# A helical minibinder against a DUF4180 protein

The target was a DUF4180 domain-containing protein from Labedella.

Target sequence: MESITYGENTVLLVDELGGALSTPDDATTLLEAAFSEHATVVAVPVGRFDPLFFDLSTGFAGEFLQKFVTYRIAIAIVGDISETIAGSAALSAFVVESNRGAHVWFVPDVSAIESLVGRLDPR

Starting binder: QKKLTKKEAIEIEKNFRKTMKKYLKKYRKYLKENGIEDPDSEVEKIRFFFMMQFFRFLDKLLKSQ

Modelled complex:
Amino acid sequence: MESITYGENTVLLVDELGGALSTPDDATTLLEAAFSEHATVVAVPVGRFDPLFFDLSTGFAGEFLQKFVTYRIAIAIVGDISETIAGSAALSAFVVESNRGAHVWFVPDVSAIESLVGRLDPR
Amino acid sequence: QKKLTKKEAIEIEKNFRKTMKKYLKKYRKYLKENGIEDPDSEVEKIRFFFMMQFFRFLDKLLKSQ
């Protein structure tokens, strides 16, 4: 995994290729990597997620994402989700609400993260 | 049986946002008054938990129609 630094914020870049992220334990693995690299943000390509991540009724997104909030490491989900959110009003509203905060972001590309790291608390 | 209209879903979400904002403002004040070291982190954990429960519920409700 590679990283990018914006001032005092290190963004861990998860590879586009790899096993599907499908359990809360996968979030723990990413958080362990983030701590090892002293990252404040983990950027995950949208294609790395099991498709059930975007079915909010399963509870998977909630359990997965809550770990990042708990450990105070932001997660950026990177890629085009326009077709996915067009099919779900609940998901679309969740994305909008998440993007208003400082912990879970849905962005079109990695470069969008630079403007968001200013929301993170100083460590 | 009865379907939730788009207007009703928007109103439910609006009321949720309004209520949560007021509650979290009071909760943050409570945490500060009780000497909690990082009140913003505690508030964000609770905010995110309730947000996820709300959107999970909304998604289930809309799918049941």

All structures and effects on binding described here are a model's predictions, plausible guesses rather than measurements.

## The nonpolar patch and the edge at target S88

Trial 1 made the mutation F48H in the binder's second helix, where the phenylalanine lay against target L65, Q66, V69, F94 and V104. It was predicted to be deleterious, and the starting binder remained the working design. Histidine formed a hydrogen bond to Q66 but no longer reached F94 or V104. A polar bond was probably poor compensation for less complete coverage of this largely nonpolar patch.

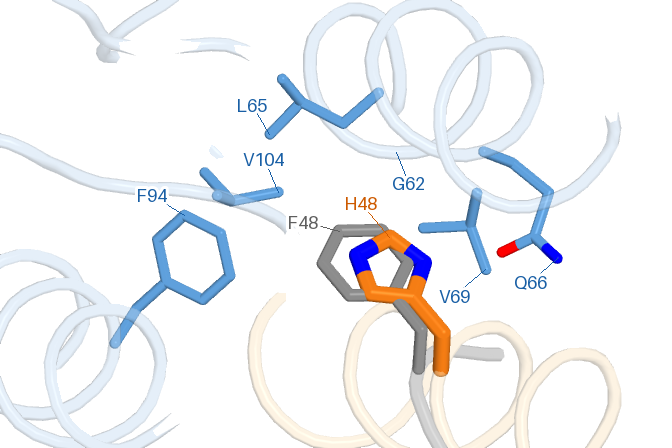
F48H near target L65, Q66, V69, F94 and V104, with the old side chain gray, the new one orange and target residues blue. Throughout, dashed lines are the polar contacts of just the one model drawn; the text counts only contacts that most of the models share.

Trial 2 introduced L62E near the end of the same helix, where leucine only grazed target A89 and A90. Predicted binding improved, and this became the working design. Glutamate hydrogen-bonded to target S88 and the backbone of A89 and A90, while binder L4, K6 and A9 gained contacts nearby and some contacts elsewhere lapsed. Target A89 and A90 begin a helix, where free backbone NH groups suit a carboxylate, so the glutamate probably acted as a cap.

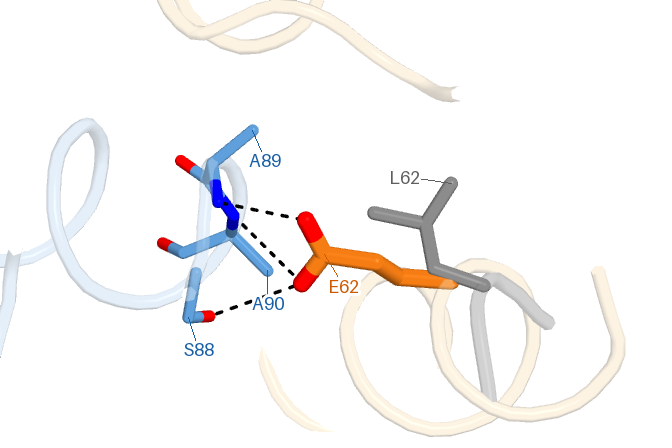
L62E beside target S88, A89 and A90.

Trial 3 combined R17Y, F55M and K63P. Binder R17 had formed a salt bridge with target E97, F55 had rested on target A93, F94 and E97, and K63 had bonded to target D55 and S57. The result was a large predicted loss, and the set was discarded. The binder could not be placed reliably, so no new contacts could be read. Lost salt bridges, a missing aromatic ring and a helix-disrupting proline were all possible causes.

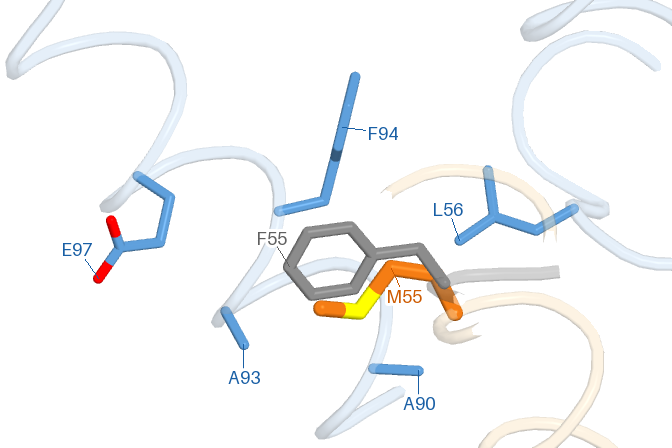
F55M with target L56, A90, A93, F94 and E97.

## The two ends of the interface

In trial 4, E44Y replaced a second-helix glutamate that touched and hydrogen-bonded to target H103. Predicted binding was reduced, so glutamate stayed. Tyrosine lay against target V69 and H103 without the hydrogen bond, and binder I10 lost contact with target V96. The bulky ring may have shifted how the binder sat.

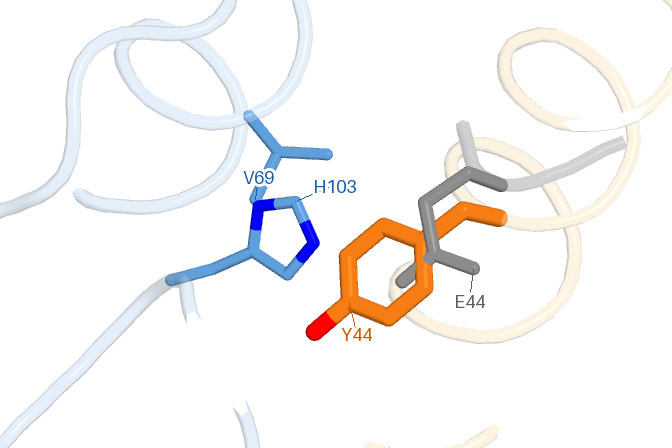
E44Y beside target V69 and H103.

Trial 5 reversed a charge with E62K, at the glutamate bonded to target S88, A89 and A90. This was predicted to be strongly deleterious and was not kept. Lysine merely brushed target G87 and A89, and the contacts of binder L4, K6 and A9 disappeared. The result supported the capping interpretation, since a positive amine cannot accept hydrogen bonds from backbone NH groups.

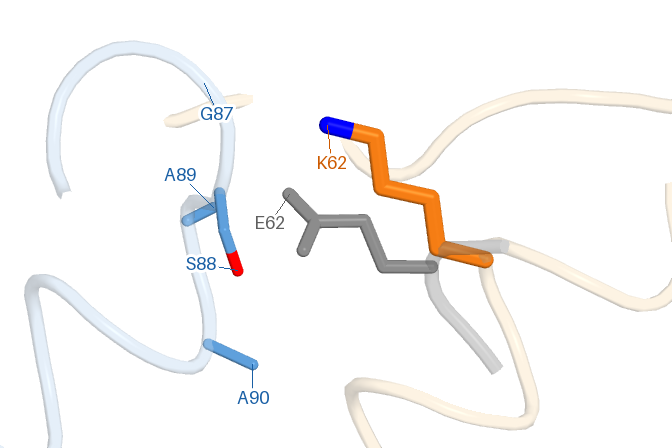
E62K near target G87, S88, A89 and A90.

Trial 6 brought together E13L, S41H and E44A. Binder E13, in the first helix, had sat against the like-charged target E97; S41 had scarcely reached target R72; and E44 had bonded to target H103. The combination gave a predicted gain and became the working design. L13 kept the contact with E97, H41 lay against target T70 and R72 and bonded to the T70 backbone, and A44 made only slight contact. Relief of charge repulsion and a better-filled edge were both plausible, though no mutation could be credited alone.

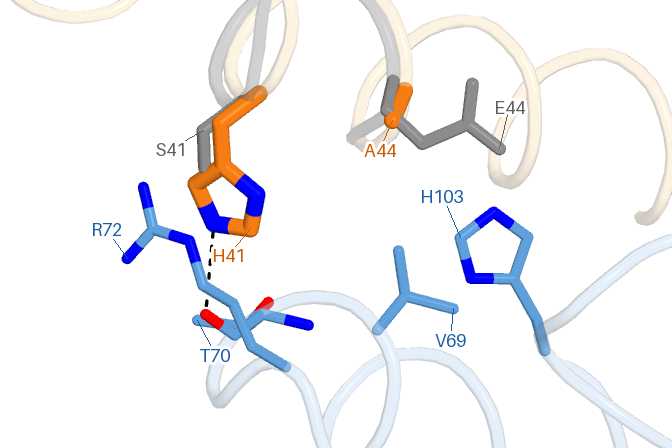
S41H and E44A with target V69, T70, R72 and H103.

Trial 7 tested L4F, L13K and D59A. Binder L4, in the N-terminal loop, had touched target A89, and L13 had touched target E97. Binder D59 had hydrogen-bonded to the backbone of target L56 and S57, despite the nearby negative charge of target D55. A predicted loss followed, leaving the working design as it was. F4 found no stable contact, K13 formed no salt bridge with E97, and A59 stayed against L56 and S57 without bonding. The missing hydrogen bonds may have outweighed any relief of repulsion, although the other mutations could also have contributed.

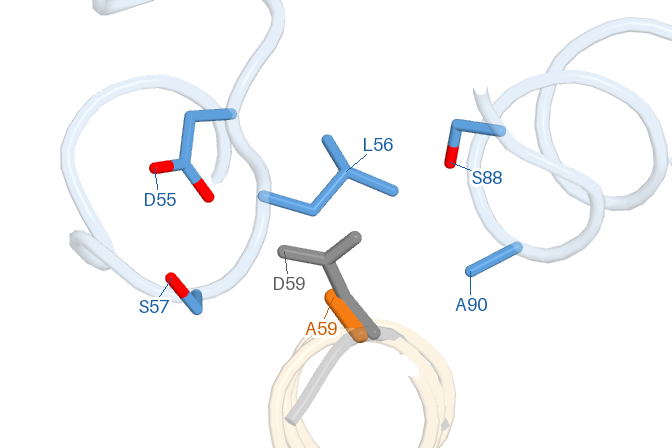
D59A among target D55, L56, S57, S88 and A90.

Trial 8 joined L4F to H41M and K63E. The original residues had contacted target A89, target T70 and R72, and target D55 and S57, respectively. Predicted binding fell, and none was retained. F4 touched A89, while M41 kept R72 but lost T70. Binder E63 still bonded to S57 but faced D55 with a like charge, making the reversed salt bridge a reasonable suspect.

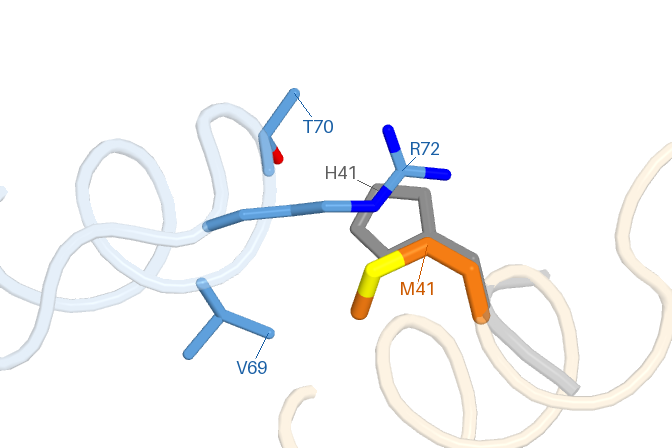
H41M beside target V69, T70 and R72.

## Along the target's A89–R100 helix and neighboring loops

Trial 9 enlarged a first-helix residue in contact with target A89, through A9V. The mutation was predicted to be neutral, and alanine was kept. Valine touched the same residue, while binder L4 and L58 lost their contacts with target A89 and A90. The extra bulk seemed to rearrange the packing without improving it.

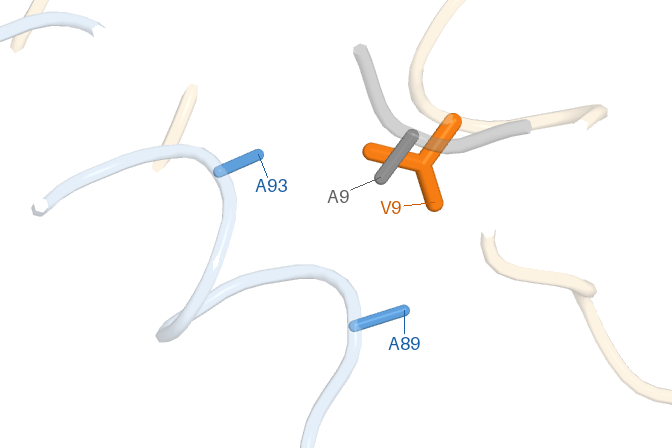
A9V near target A89 and A93.

Trial 10 changed the second helix with H41R, K45A, F55E and R56K. Binder H41 had engaged target T70 and R72, and K45 had contacted target Q66 and T70. Binder F55 had covered target A93, F94 and E97, and R56 had lain along target S57 and G59, bonding to the S57 backbone. Predicted binding was sharply reduced, and the set was dropped. R41 lost R72, A45 lost T70, and K56 lost the hydrogen bond. Binder E55 lay against target L56 and F94, and placing a charge on such nonpolar surface was probably costly, though this was not tested separately.

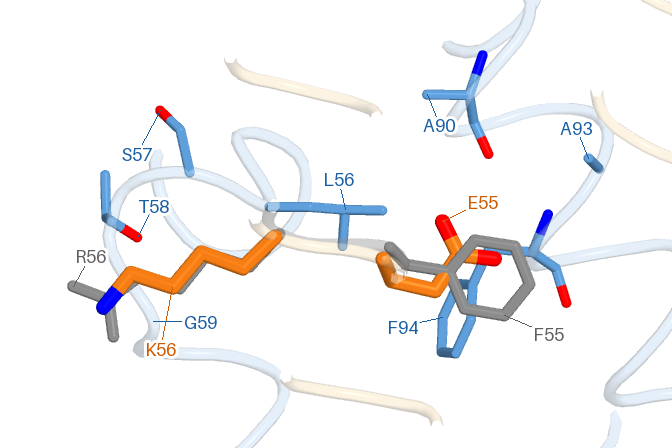
F55E and R56K with target L56, S57, G59, A90, A93 and F94.

In trial 11, R17W replaced the arginine that paired with target E97 but also lay near the positive target R100. Predicted binding was essentially unchanged, so arginine remained. Tryptophan hydrogen-bonded to E97, and giving up the salt bridge may have been offset by escaping repulsion from R100.

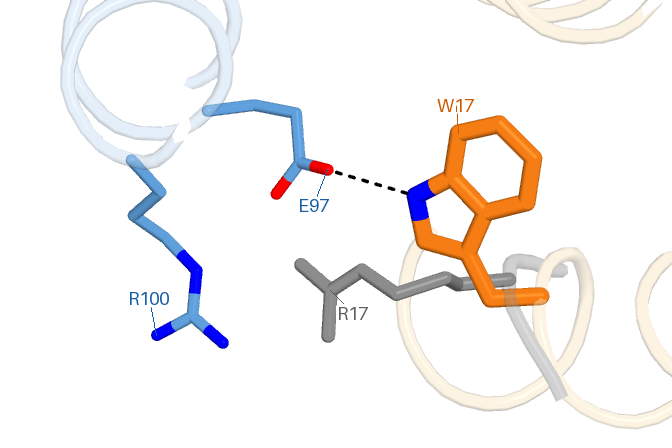
R17W beside target E97 and R100.

Trial 12 comprised K6D, R17M, H41A and K63E. Binder K6 had rested on target S92, R17 had paired with target E97, H41 had met target T70 and R72, and K63 had paired with target D55. Together they were predicted to be strongly deleterious and were set aside. D6 and A41 had no lasting contacts, M17 hardly reached E97, and E63 again faced D55. The loss probably reflected several edges of the interface weakening at once.

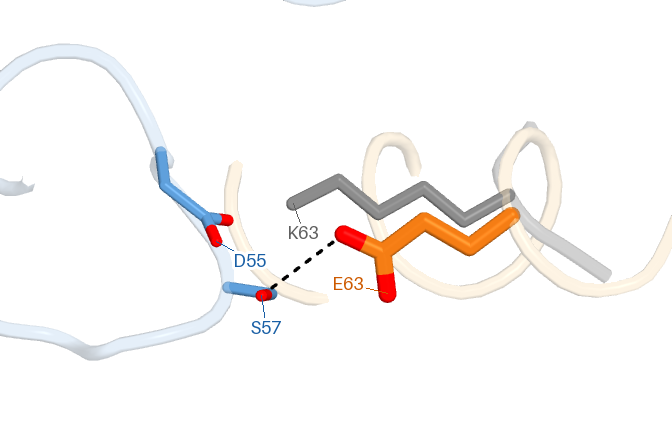
K63E beside target D55 and S57.

Trial 13 applied D38P, L58K, D59T and K63L. Binder D38, in the loop between the helices, had formed a salt bridge with target R72, and L58 had touched target A90. Binder D59 and K63 had bonded to the target's D55–S57 segment. The predicted loss was large, and the working design stood. Both salt bridges vanished, T59 kept contact without its backbone hydrogen bonds, and K58 brought a charged side chain against A90. Removing so many polar attachments probably explained much of the loss.

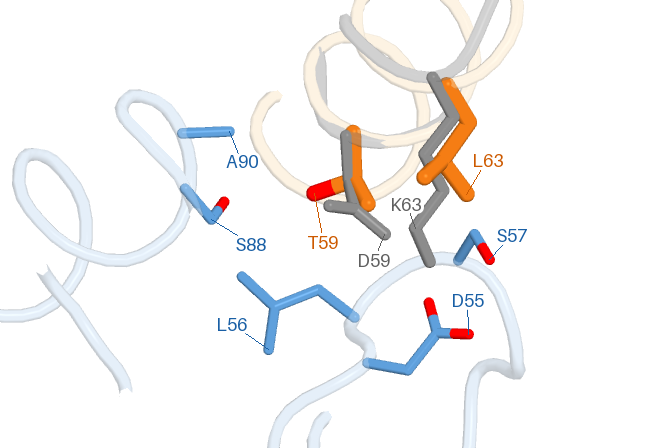
D59T and K63L with target D55, L56, S57, S88 and A90.

Trial 14 combined K6F, M20L, F49A and R56I. Binder K6 had touched target S92, M20 had no stable target contact, F49 had shared a backbone hydrogen bond with target Q66, and R56 had lain along target S57 and G59. The set was predicted to be beneficial and became the working design. F6 reached target V96 as well as S92, L20 stayed clear of the target, A49 kept the Q66 bond, and I56 made only glancing contacts. Added nonpolar contact at V96 was a plausible source of the gain, but the mutations were not separated.

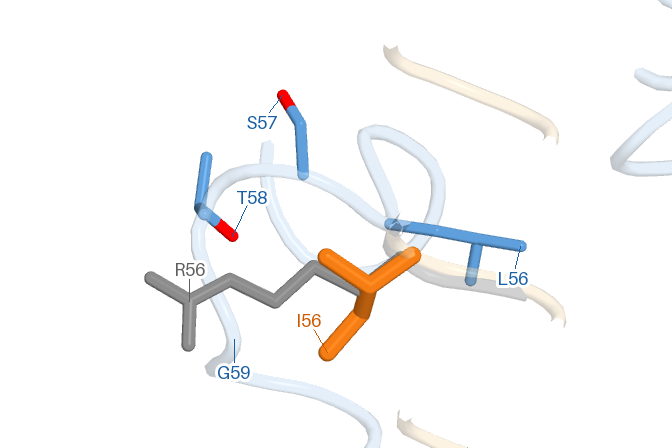
R56I near target L56, S57, T58 and G59.

## The rim of the interface

Trial 15 introduced L13H, R17W and A44H. Binder L13 had touched target E97, R17 had contacted E97 and R100, and A44 had skimmed target V69 and H103. Predicted binding dropped steeply, and the mutations were rejected. H44 lay against H103, but H13 and W17 had no stable contacts, and binder F6 moved from target S92 and V96 to A89. The first helix appeared to have slipped. R17W alone had been neutral in an earlier design, which pointed toward the histidines or the combination.

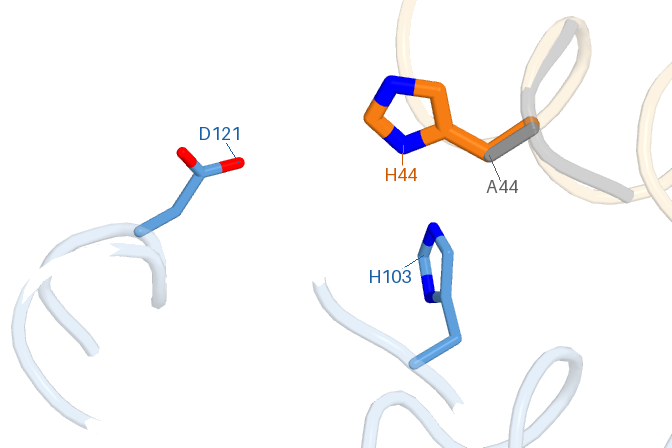
A44H with target H103 and D121.

Trial 16 made the single mutation H41L, where histidine touched and hydrogen-bonded to target T70 and R72. It was predicted to be neutral, and histidine stayed. Leucine kept only the contact with R72, suggesting that the hydrogen bonds added little, perhaps because water competes for them at the rim.

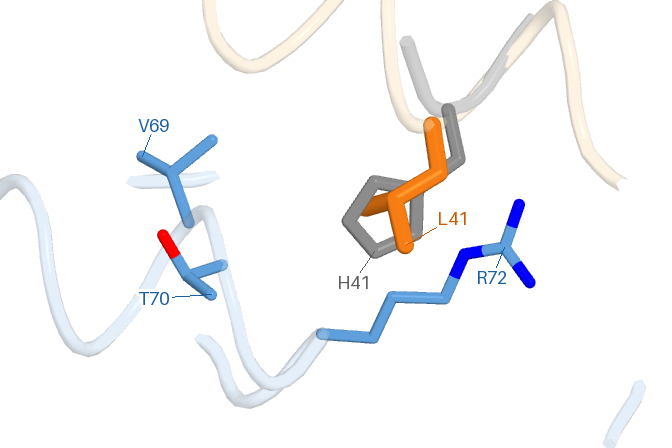
H41L beside target V69, T70 and R72.

Trial 17 used D59E to lengthen the aspartate that touched target L56 and bonded to the S57 backbone. There was no clear predicted gain or loss, and aspartate was retained. Glutamate added hydrogen bonds to the L56 backbone and to S57, but also lay against the like-charged target D55. These effects may have cancelled.

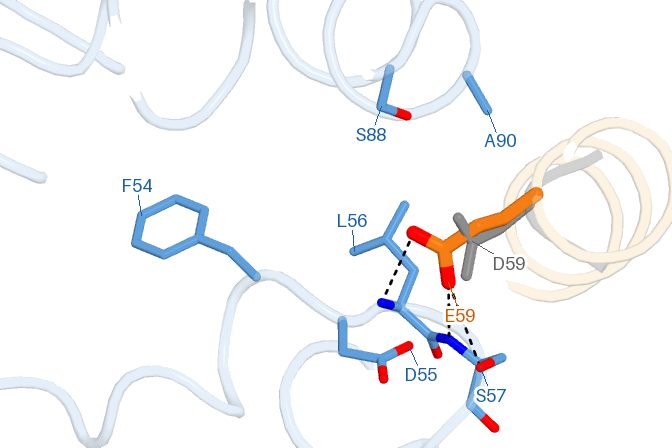
D59E among target F54, D55, L56, S57, S88 and A90.

Trial 18 combined F6L, D38Y, D59T and E62M. Binder F6 had covered target S92 and V96, D38 had paired with target R72, D59 had bonded to target S57, and E62 had bonded to target S88 and A89. The set was predicted to be deleterious and was not adopted. L6 touched S92 and A93 but missed V96, Y38 lost the salt bridge, and T59 and M62 made contact without hydrogen bonds. Simple packing apparently could not replace these interactions, though their individual shares remained unknown.

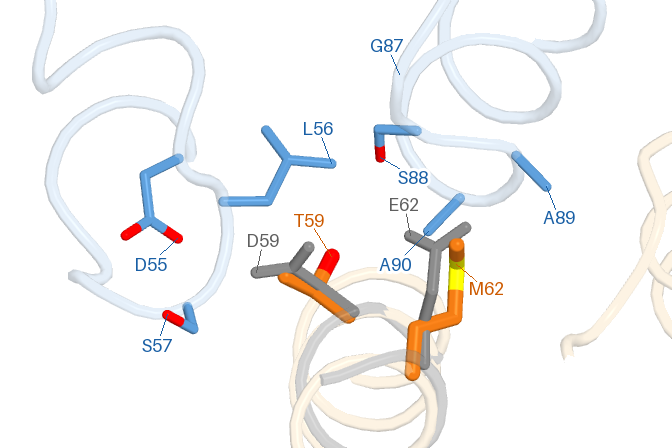
D59T and E62M with target D55, L56, S57, S88, A89 and A90.

## What the predictions favored

The best design was the one from trial 14, carrying K6F, E13L, M20L, S41H, E44A, F49A, R56I and L62E. Its interface was modelled with confidence, and its predicted binding was much better than that of the starting binder.

Final binder: QKKLTFKEAIEILKNFRKTLKKYLKKYRKYLKENGIEDPDHEVAKIRFAFMMQFFIFLDKLEKSQ

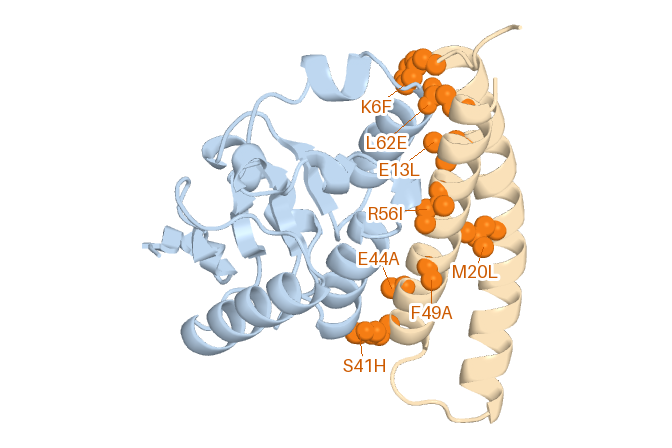
The final complex, with the target pale blue, the binder pale orange and side chains that differ from the start as orange spheres.

The predictions favored a nonpolar center with polar attachments around it. The clearest preferences, from single mutations, were phenylalanine over histidine at binder position 48, against target L65, V69 and V104, and glutamate over leucine or lysine at position 62, where the target helix begins after S88. Binder M52 and F55 covered target F94 throughout the accepted designs, although neither was tested alone.

Combined mutations gave less certain support for an aromatic residue at binder position 6 reaching target V96, leucine at 13 beside target E97, and a small residue at 44. They also favored keeping binder D38 opposite target R72, binder K63 opposite target D55, and a carboxylate at 59 to bond with the target backbone at S57. Binder positions 9, 17 and 41 tolerated valine, tryptophan and leucine, respectively, with no predicted gain.

The predictions argued against a positive charge at binder position 62 and tyrosine at 44. More tentatively, they disfavored acidic residues at 55 or 63 and the removal of several polar attachments at once.